# Mutating a minibinder against an acyl carrier protein

The surface this binder covered was a mostly helical face of an acyl carrier protein from Eubacteriales, where exposed aromatic and aliphatic side chains lay among acidic ones. The binder, 68 residues long, laid two helices across it.

Target sequence: MKHELTQEEILVEIKDILSEYVEITRPLTSADRLIDDLGLDSFLIVYFITEIEDCFEIDIPETDFIELVTVKDLCERIQLEIKKHSTY

Starting binder: SKKREKIYEFESKNKPILTKIRNEILEIIKEIIGDEDKELLAFIELILMLIEFRILAYSYKKYEAANQ

This is the structural model for those sequences.
């Protein structure tokens, strides 16, 4: 039973999803800021996160969205939520 | 991108009513707890706005699936 994804594996998946909202002209890095570097706005970030939740089958509370500033923040949260859903 | 355009078009129909509901909820909250704690009220309004965006996102996904 496989419960863990590396941040690199998560990054590949979120790049594919992100391409629906913005043009990706260079490799995505963990330091990229969702708004300032990638060109999302708060409106589109909610759609992006909602697609991520469907893709990884996780739930991210709305109260935590403001903490997700960079790709790294997002990947770490995705890893955390996958771990929560994988076992009990 | 074409997906961004479709999302904004969909939401122009639905966002005004959701925004009105959000503002009504915020006014009720102000009646209950008062309007002295500006930071708390701003945080509550942000959360309500994020919930509004979530409703629109899920509604769009259902709309998109129905029109494939």
């Amino acid at each position: 039973m496989k419960h863990e994804l590396t941040q690199e594996e998560i990054l590949v998946e979120i790049k594919d999803i992100l391409s629906e909202y913005v043009e990706i002209t260079r490799p995505l890095t963990s330091a990229d800021r969702l708004i300032d570097d990638l060109g999302l706005d708060s409106f589109l970030i909610v759609y992006f996160i909602t697609e991520i939740e469907d893709c990884f089958e996780i739930d991210i509370p709305e109260t935590d969205f403001i903490e997700l500033v960079t790709v790294k923040d997002l990947c770490e949260r995705i890893q955390l939520e996958i771990k929560k859903h994988s076992t009990y | 991108s074409k997906k961004r355009e479709k999302i904004y078009e969909f939401e122009s129909k639905n966002k005004p009513i959701l925004t009105k509901i959000r503002n009504e909820i915020l006014e009720i909250i102000k009646e209950i707890i008062g309007d002295e704690d500006k930071e708390l009220l701003a945080f509550i309004e942000l959360i309500l706005m994020l919930i509004e965006f979530r409703i629109l996102a899920y509604s769009y996904k259902k709309y998109e699936a129905a029109n494939q």

All structures and outcomes here came from computation, with nothing measured at the bench.

In the starting model, binder helix 1 covered the target's Y21, F43, L44 and Y47. Helix 2 shared F43 and Y47, extended to the target's F65 and I66, and formed salt bridges with its E51, E53, D54 and E62. Each variant was made from the running best and compared with it.

## F53W and Y58S

This pair of helix 2 mutations was predicted to weaken binding. Binder F53 had rested against the target's S42, F43 and V46, and binder Y58 against target T50. The variant could not be placed reliably, so its contacts were unknown. Tryptophan may have been too bulky, or serine too small to cover T50.

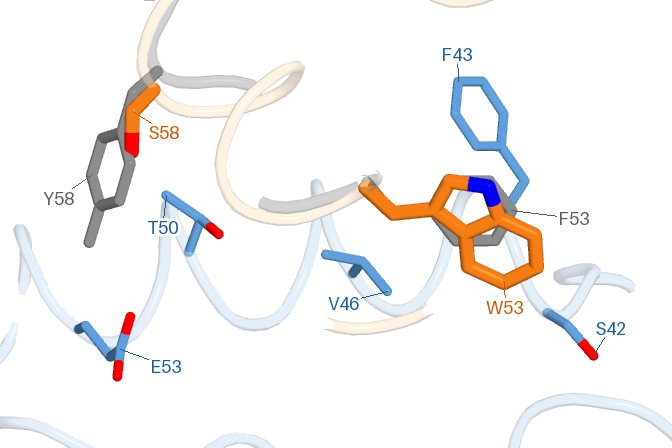
F53W and Y58S near target S42, F43, V46 and T50, with old side chains in gray, new ones in orange and target residues in blue. These views use one predicted model apiece and draw its polar contacts as dashes; the text goes by what most predictions agree on, which may be fewer bonds.

## I7L

I7L, in helix 1, was predicted to strengthen binding greatly and became the running best. Isoleucine had touched the target's Y21, F43 and Y47; leucine kept these and reached L44 too. Binder K3 and K61 also settled against target Y47, while binder Y8 lost touch with target F43. Leucine is the same size as isoleucine but branches farther from the backbone, which probably suited both the helix and the shape of this hydrophobic patch.

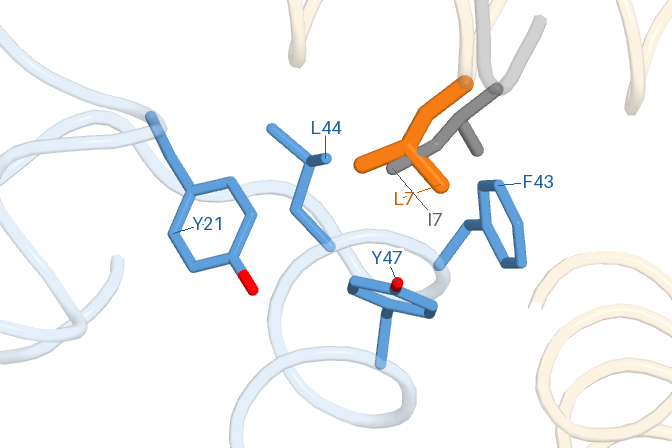
I7L among target Y21, F43, L44 and Y47.

## E11R and K61E

These charge reversals, one on each helix, came out far behind in the prediction. Binder E11 had leaned on target F43, while binder K61 had lain along Y47 and T50 and formed salt bridges with E51 and D54. No dependable pose emerged. A glutamate facing those two acids would plausibly be repelled, though E11R may have contributed.

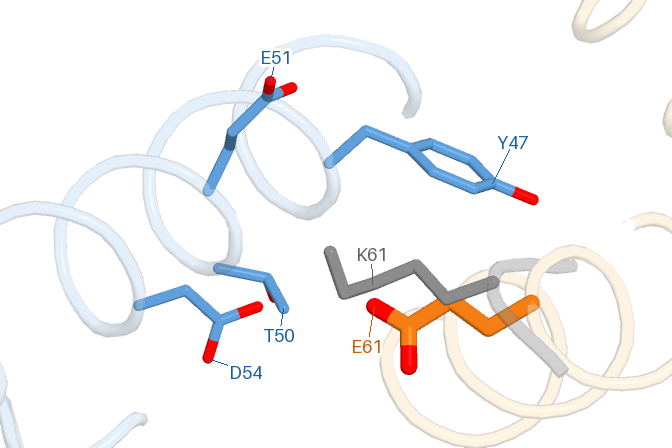
K61E beside target Y47, T50, E51 and D54.

## K3H and F53I

Combining K3H in helix 1 with F53I in helix 2 was computed to be highly unfavorable. Binder K3 had paired with the target's E20 and E51 and touched Y21 and Y47. Histidine, shorter and mostly neutral, would struggle to replace those salt bridges, and isoleucine might have fitted poorly against target F43 and V46. With the binding mode unresolved, both ideas remained conjecture.

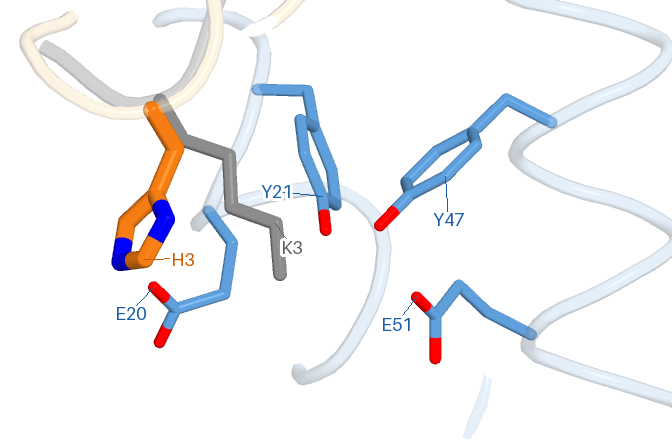
K3H with target E20, Y21, Y47 and E51.

## R4I and A57Y

R4I with A57Y was predicted to diminish binding sharply. On helix 1, R4 had contacted target Y21 and L44 and hydrogen-bonded to the backbone of G39, a bond an isoleucine side chain cannot make. On helix 2, A57 had sat close against target Y47 and T50, where a tyrosine probably lacked room. The model offered no trustworthy arrangement for the variant.

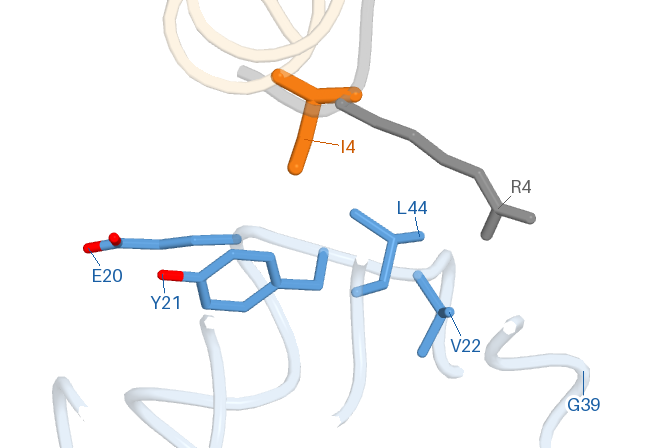
R4I near target E20, Y21, G39 and L44.

## L46I and L56F

The prediction put L46I with L56F, both in helix 2, far behind the running best. Binder residue 46 still only grazed target I66, and residue 56 still lay on target F43. The changes appeared in helix 1: K3 left target Y47, R4 lost its bond to target G39, and Y8 traded target L44 for F43. The larger phenylalanine may have nudged that helix, but neither mutation was tested alone.

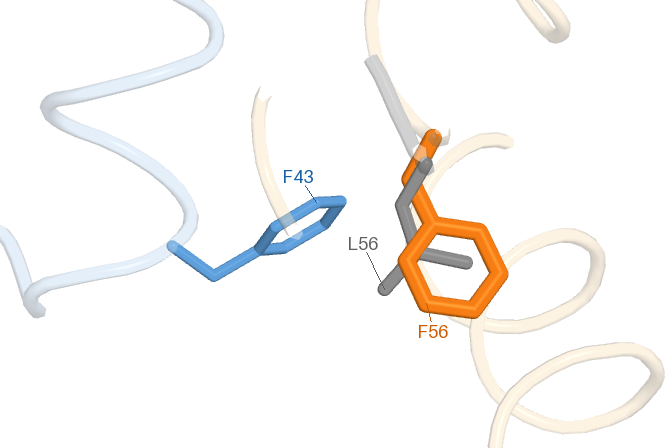
L56F next to target F43.

## R54I and K61R

Together, R54I and K61R in helix 2 were predicted to be severely damaging. Binder R54 had formed salt bridges with target E53 and E62, plus hydrogen bonds to T50 and the backbone of I60. Isoleucine could supply none of these, a likely source of the loss. K61R preserved the charge facing target E51 and D54, but the variant's placement was too uncertain to show whether arginine fitted.

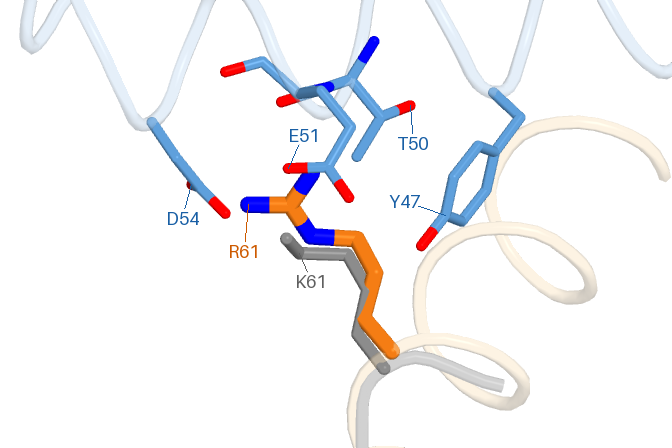
K61R, with the variant laid onto the earlier design's pose, near target Y47, T50, E51 and D54.

## Y8K and L50F

Y8K in helix 1 and L50F in helix 2 were predicted to boost binding, and both were carried forward. Lysine replaced tyrosine's hydrogen bond to target D41 with a salt bridge and stayed against L44. Phenylalanine kept leucine's contact with target F65 and added E62. Either gain could have outweighed two apparent costs: binder E11 now sat near the like-charged target D41, and binder R54 slipped off target V46.

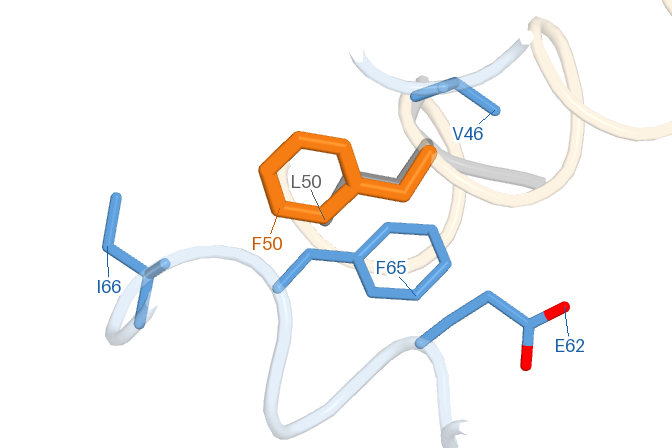
L50F among target V46, E62, F65 and I66.

## F53N and R54N

Two neighboring asparagines in helix 2, F53N and R54N, were predicted to weaken binding substantially. Binder N53 remained against target F43 and V46 and hydrogen-bonded to S42. Binder N54 merely touched target E62, giving up the salt bridges to E53 and E62 and the backbone bond to I60. Binder I47 and I51 also lost contacts. As with R54I, removing the arginine from its acidic surroundings seemed the likelier cause.

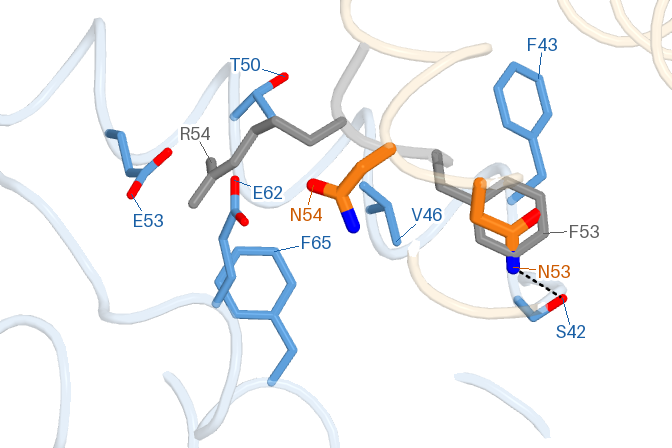
F53N and R54N with target S42, F43, V46, E53 and E62.

## I47L

I47L in helix 2 was predicted to be tolerated, with no real gain, and was not kept. Both side chains touched target E62 and T63. Unlike at binder position 7, moving the branch point reached nothing new, which may explain the indifference.

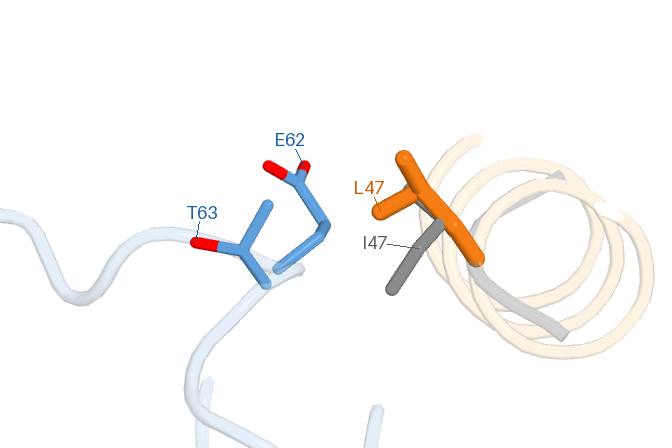
I47L beside target E62 and T63.

## I51F and F53L

The helix 2 variant carrying I51F and F53L came out level in the prediction, so the running best stood. Binder residue 51 still met target E62, and leucine at 53 covered target S42, F43 and V46 as phenylalanine had. Binder K61 gained hydrogen bonds to target T50 without a net benefit. Position 53 apparently did not require an aromatic ring.

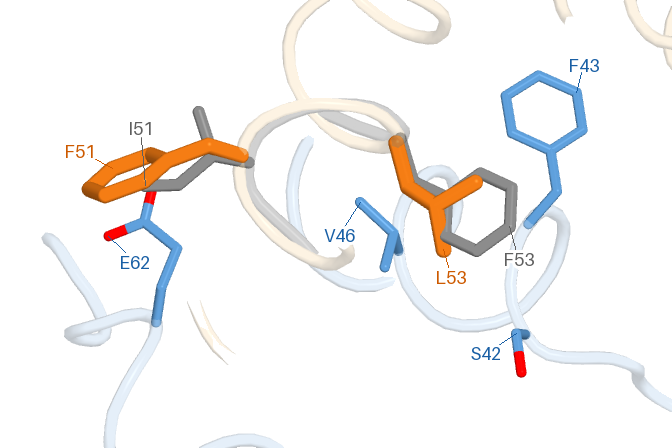
I51F and F53L near target S42, F43, V46 and E62.

## F53D and Y58E

F53D with Y58E was computed to be favorable, making this helix 2 variant the running best. Binder D53 hydrogen-bonded to target S42 while staying against F43 and V46, whereas binder E58 kept little of tyrosine's contact with target T50. Elsewhere, binder F50 reached target I66 and binder K61 hydrogen-bonded to target T50.

Adding acids against an acidic target would normally look unpromising. The S42 bond may have helped, but N53 had made it too, and the K61 bonds had also appeared in a neutral variant. The contacts therefore explained the gain only in part.

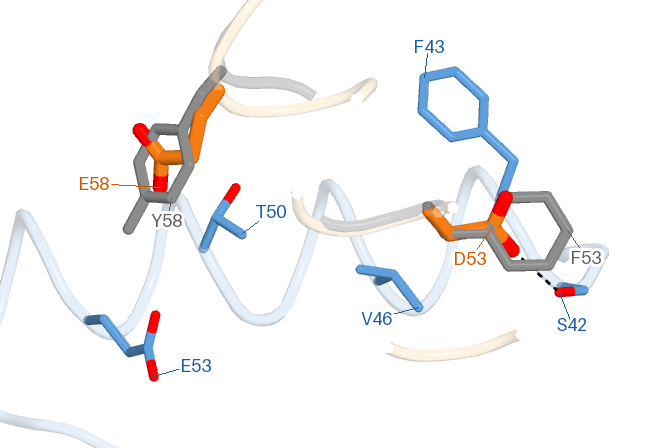
F53D and Y58E with target S42, F43, V46 and T50.

## F50N

Predicted binding was essentially unchanged by F50N in helix 2, and phenylalanine stayed. Asparagine held on to target E62 and F65 but lost I66, suggesting that neither the ring nor that extra contact was essential.

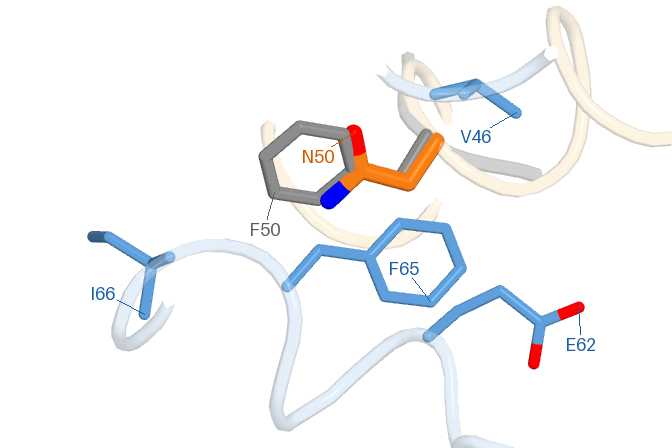
F50N near target V46, E62, F65 and I66.

## L7I and E11L

In helix 1, L7I with E11L was predicted to diminish binding. Back as isoleucine, binder residue 7 lost target L44. Binder L11 stayed on target F43 and removed the like-charge pairing with D41. Binder K8, however, lost both D41 and L44, while binder R4 took up a salt bridge to D41. The result fitted the earlier preference for leucine at 7, although the effect of E11L could not be separated.

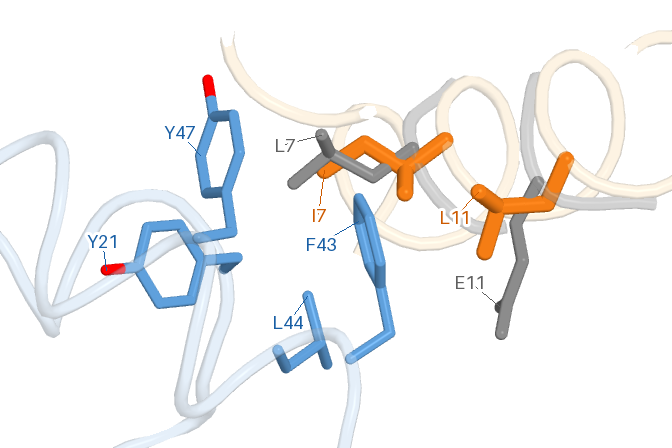
L7I and E11L among target Y21, F43, L44 and Y47.

## D53R and E58S

The helix 2 mutations D53R and E58S were computed to be strongly unfavorable. Binder D53 had bonded to target S42 beside F43 and V46, while binder E58 had only brushed target T50. No reliable complex was obtained. Arginine, like tryptophan earlier, may have been too large for position 53, but both variants also placed serine at 58, which could have destabilized the helix.

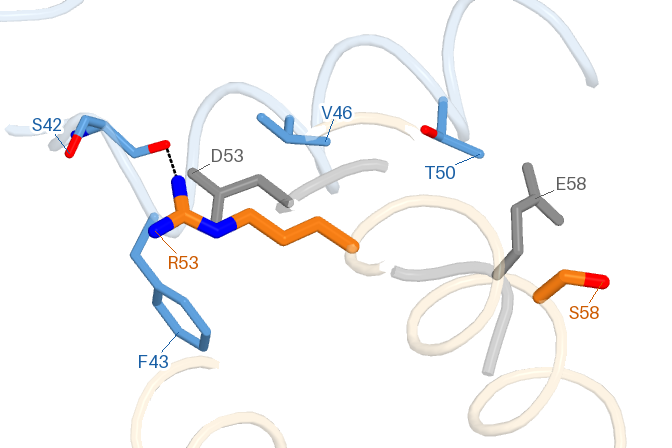
D53R and E58S near target S42, F43, V46 and T50.

## A57M

On its own, A57M in helix 2 was predicted to be very damaging. Alanine had sat directly against target Y47, and with methionine the binder found no well-defined position. Taken with the variant containing A57Y, this suggested room for only a small side chain.

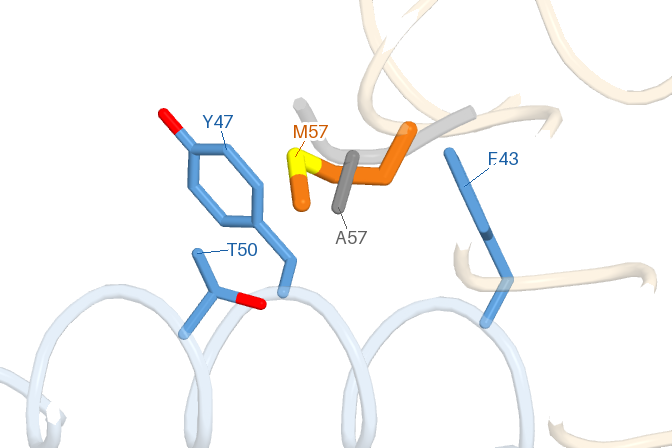
A57M beside target F43, Y47 and T50.

## K8Y

Reverting helix 1 with K8Y was predicted to be neutral, and lysine was retained. Tyrosine exchanged the salt bridge to target D41 for a hydrogen bond and still touched L44. This hinted that L50F had driven the earlier joint gain, though the background had since changed and F50N had been tolerated.

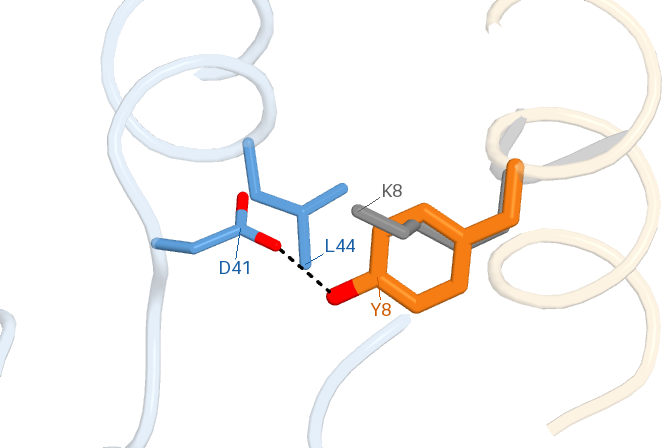
K8Y with target D41 and L44.

## The resulting design

The overall best design carried I7L, Y8K, L50F, F53D and Y58E. It came out far ahead of the start in the prediction, with a confidently modelled interface.

Final binder: SKKREKLKEFESKNKPILTKIRNEILEIIKEIIGDEDKELLAFIELILMFIEDRILAESYKKYEAANQ

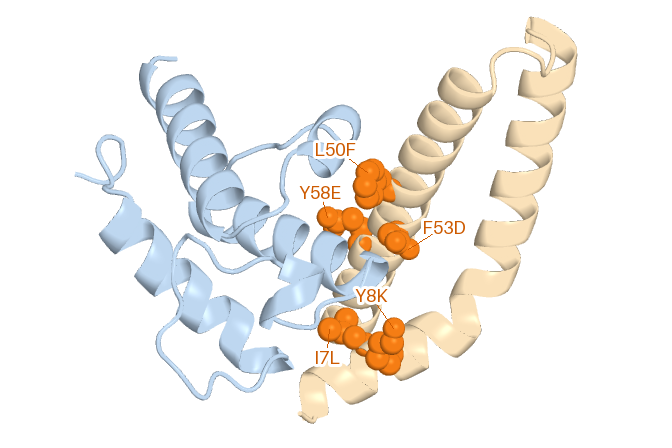
The whole final complex, with the target in pale blue, the binder in pale orange and side chains that differ from the start as orange spheres.

## What this target wants from a binder

The predictions favored a close fit over the target's F43, L44 and Y47. The clearest evidence, from single mutations, supported leucine at binder position 7 and alanine at 57. Binder L56 and Y60 covered the same patch.

Around it, they favored positive side chains facing the target's acids: binder K3 at E20, R54 at E53 and E62, and K61 at E51 and D54. Binder R4 added a bond to the backbone of target G39. Every variant that altered one of these fell far behind, though each carried a second mutation.

Other binder positions were more forgiving. Lysine or tyrosine served at 8, isoleucine or leucine at 47, and phenylalanine or asparagine at 50. Position 53 accepted phenylalanine or leucine, and did best as an aspartate bonded to target S42, alongside glutamate at binder position 58.

The predictions argued against bulk at 57 and isoleucine at 7. On the less certain evidence of paired mutations, they also disfavored replacing K3, R4, R54 or K61, enlarging L56, and combining a very large residue at 53 with serine at 58.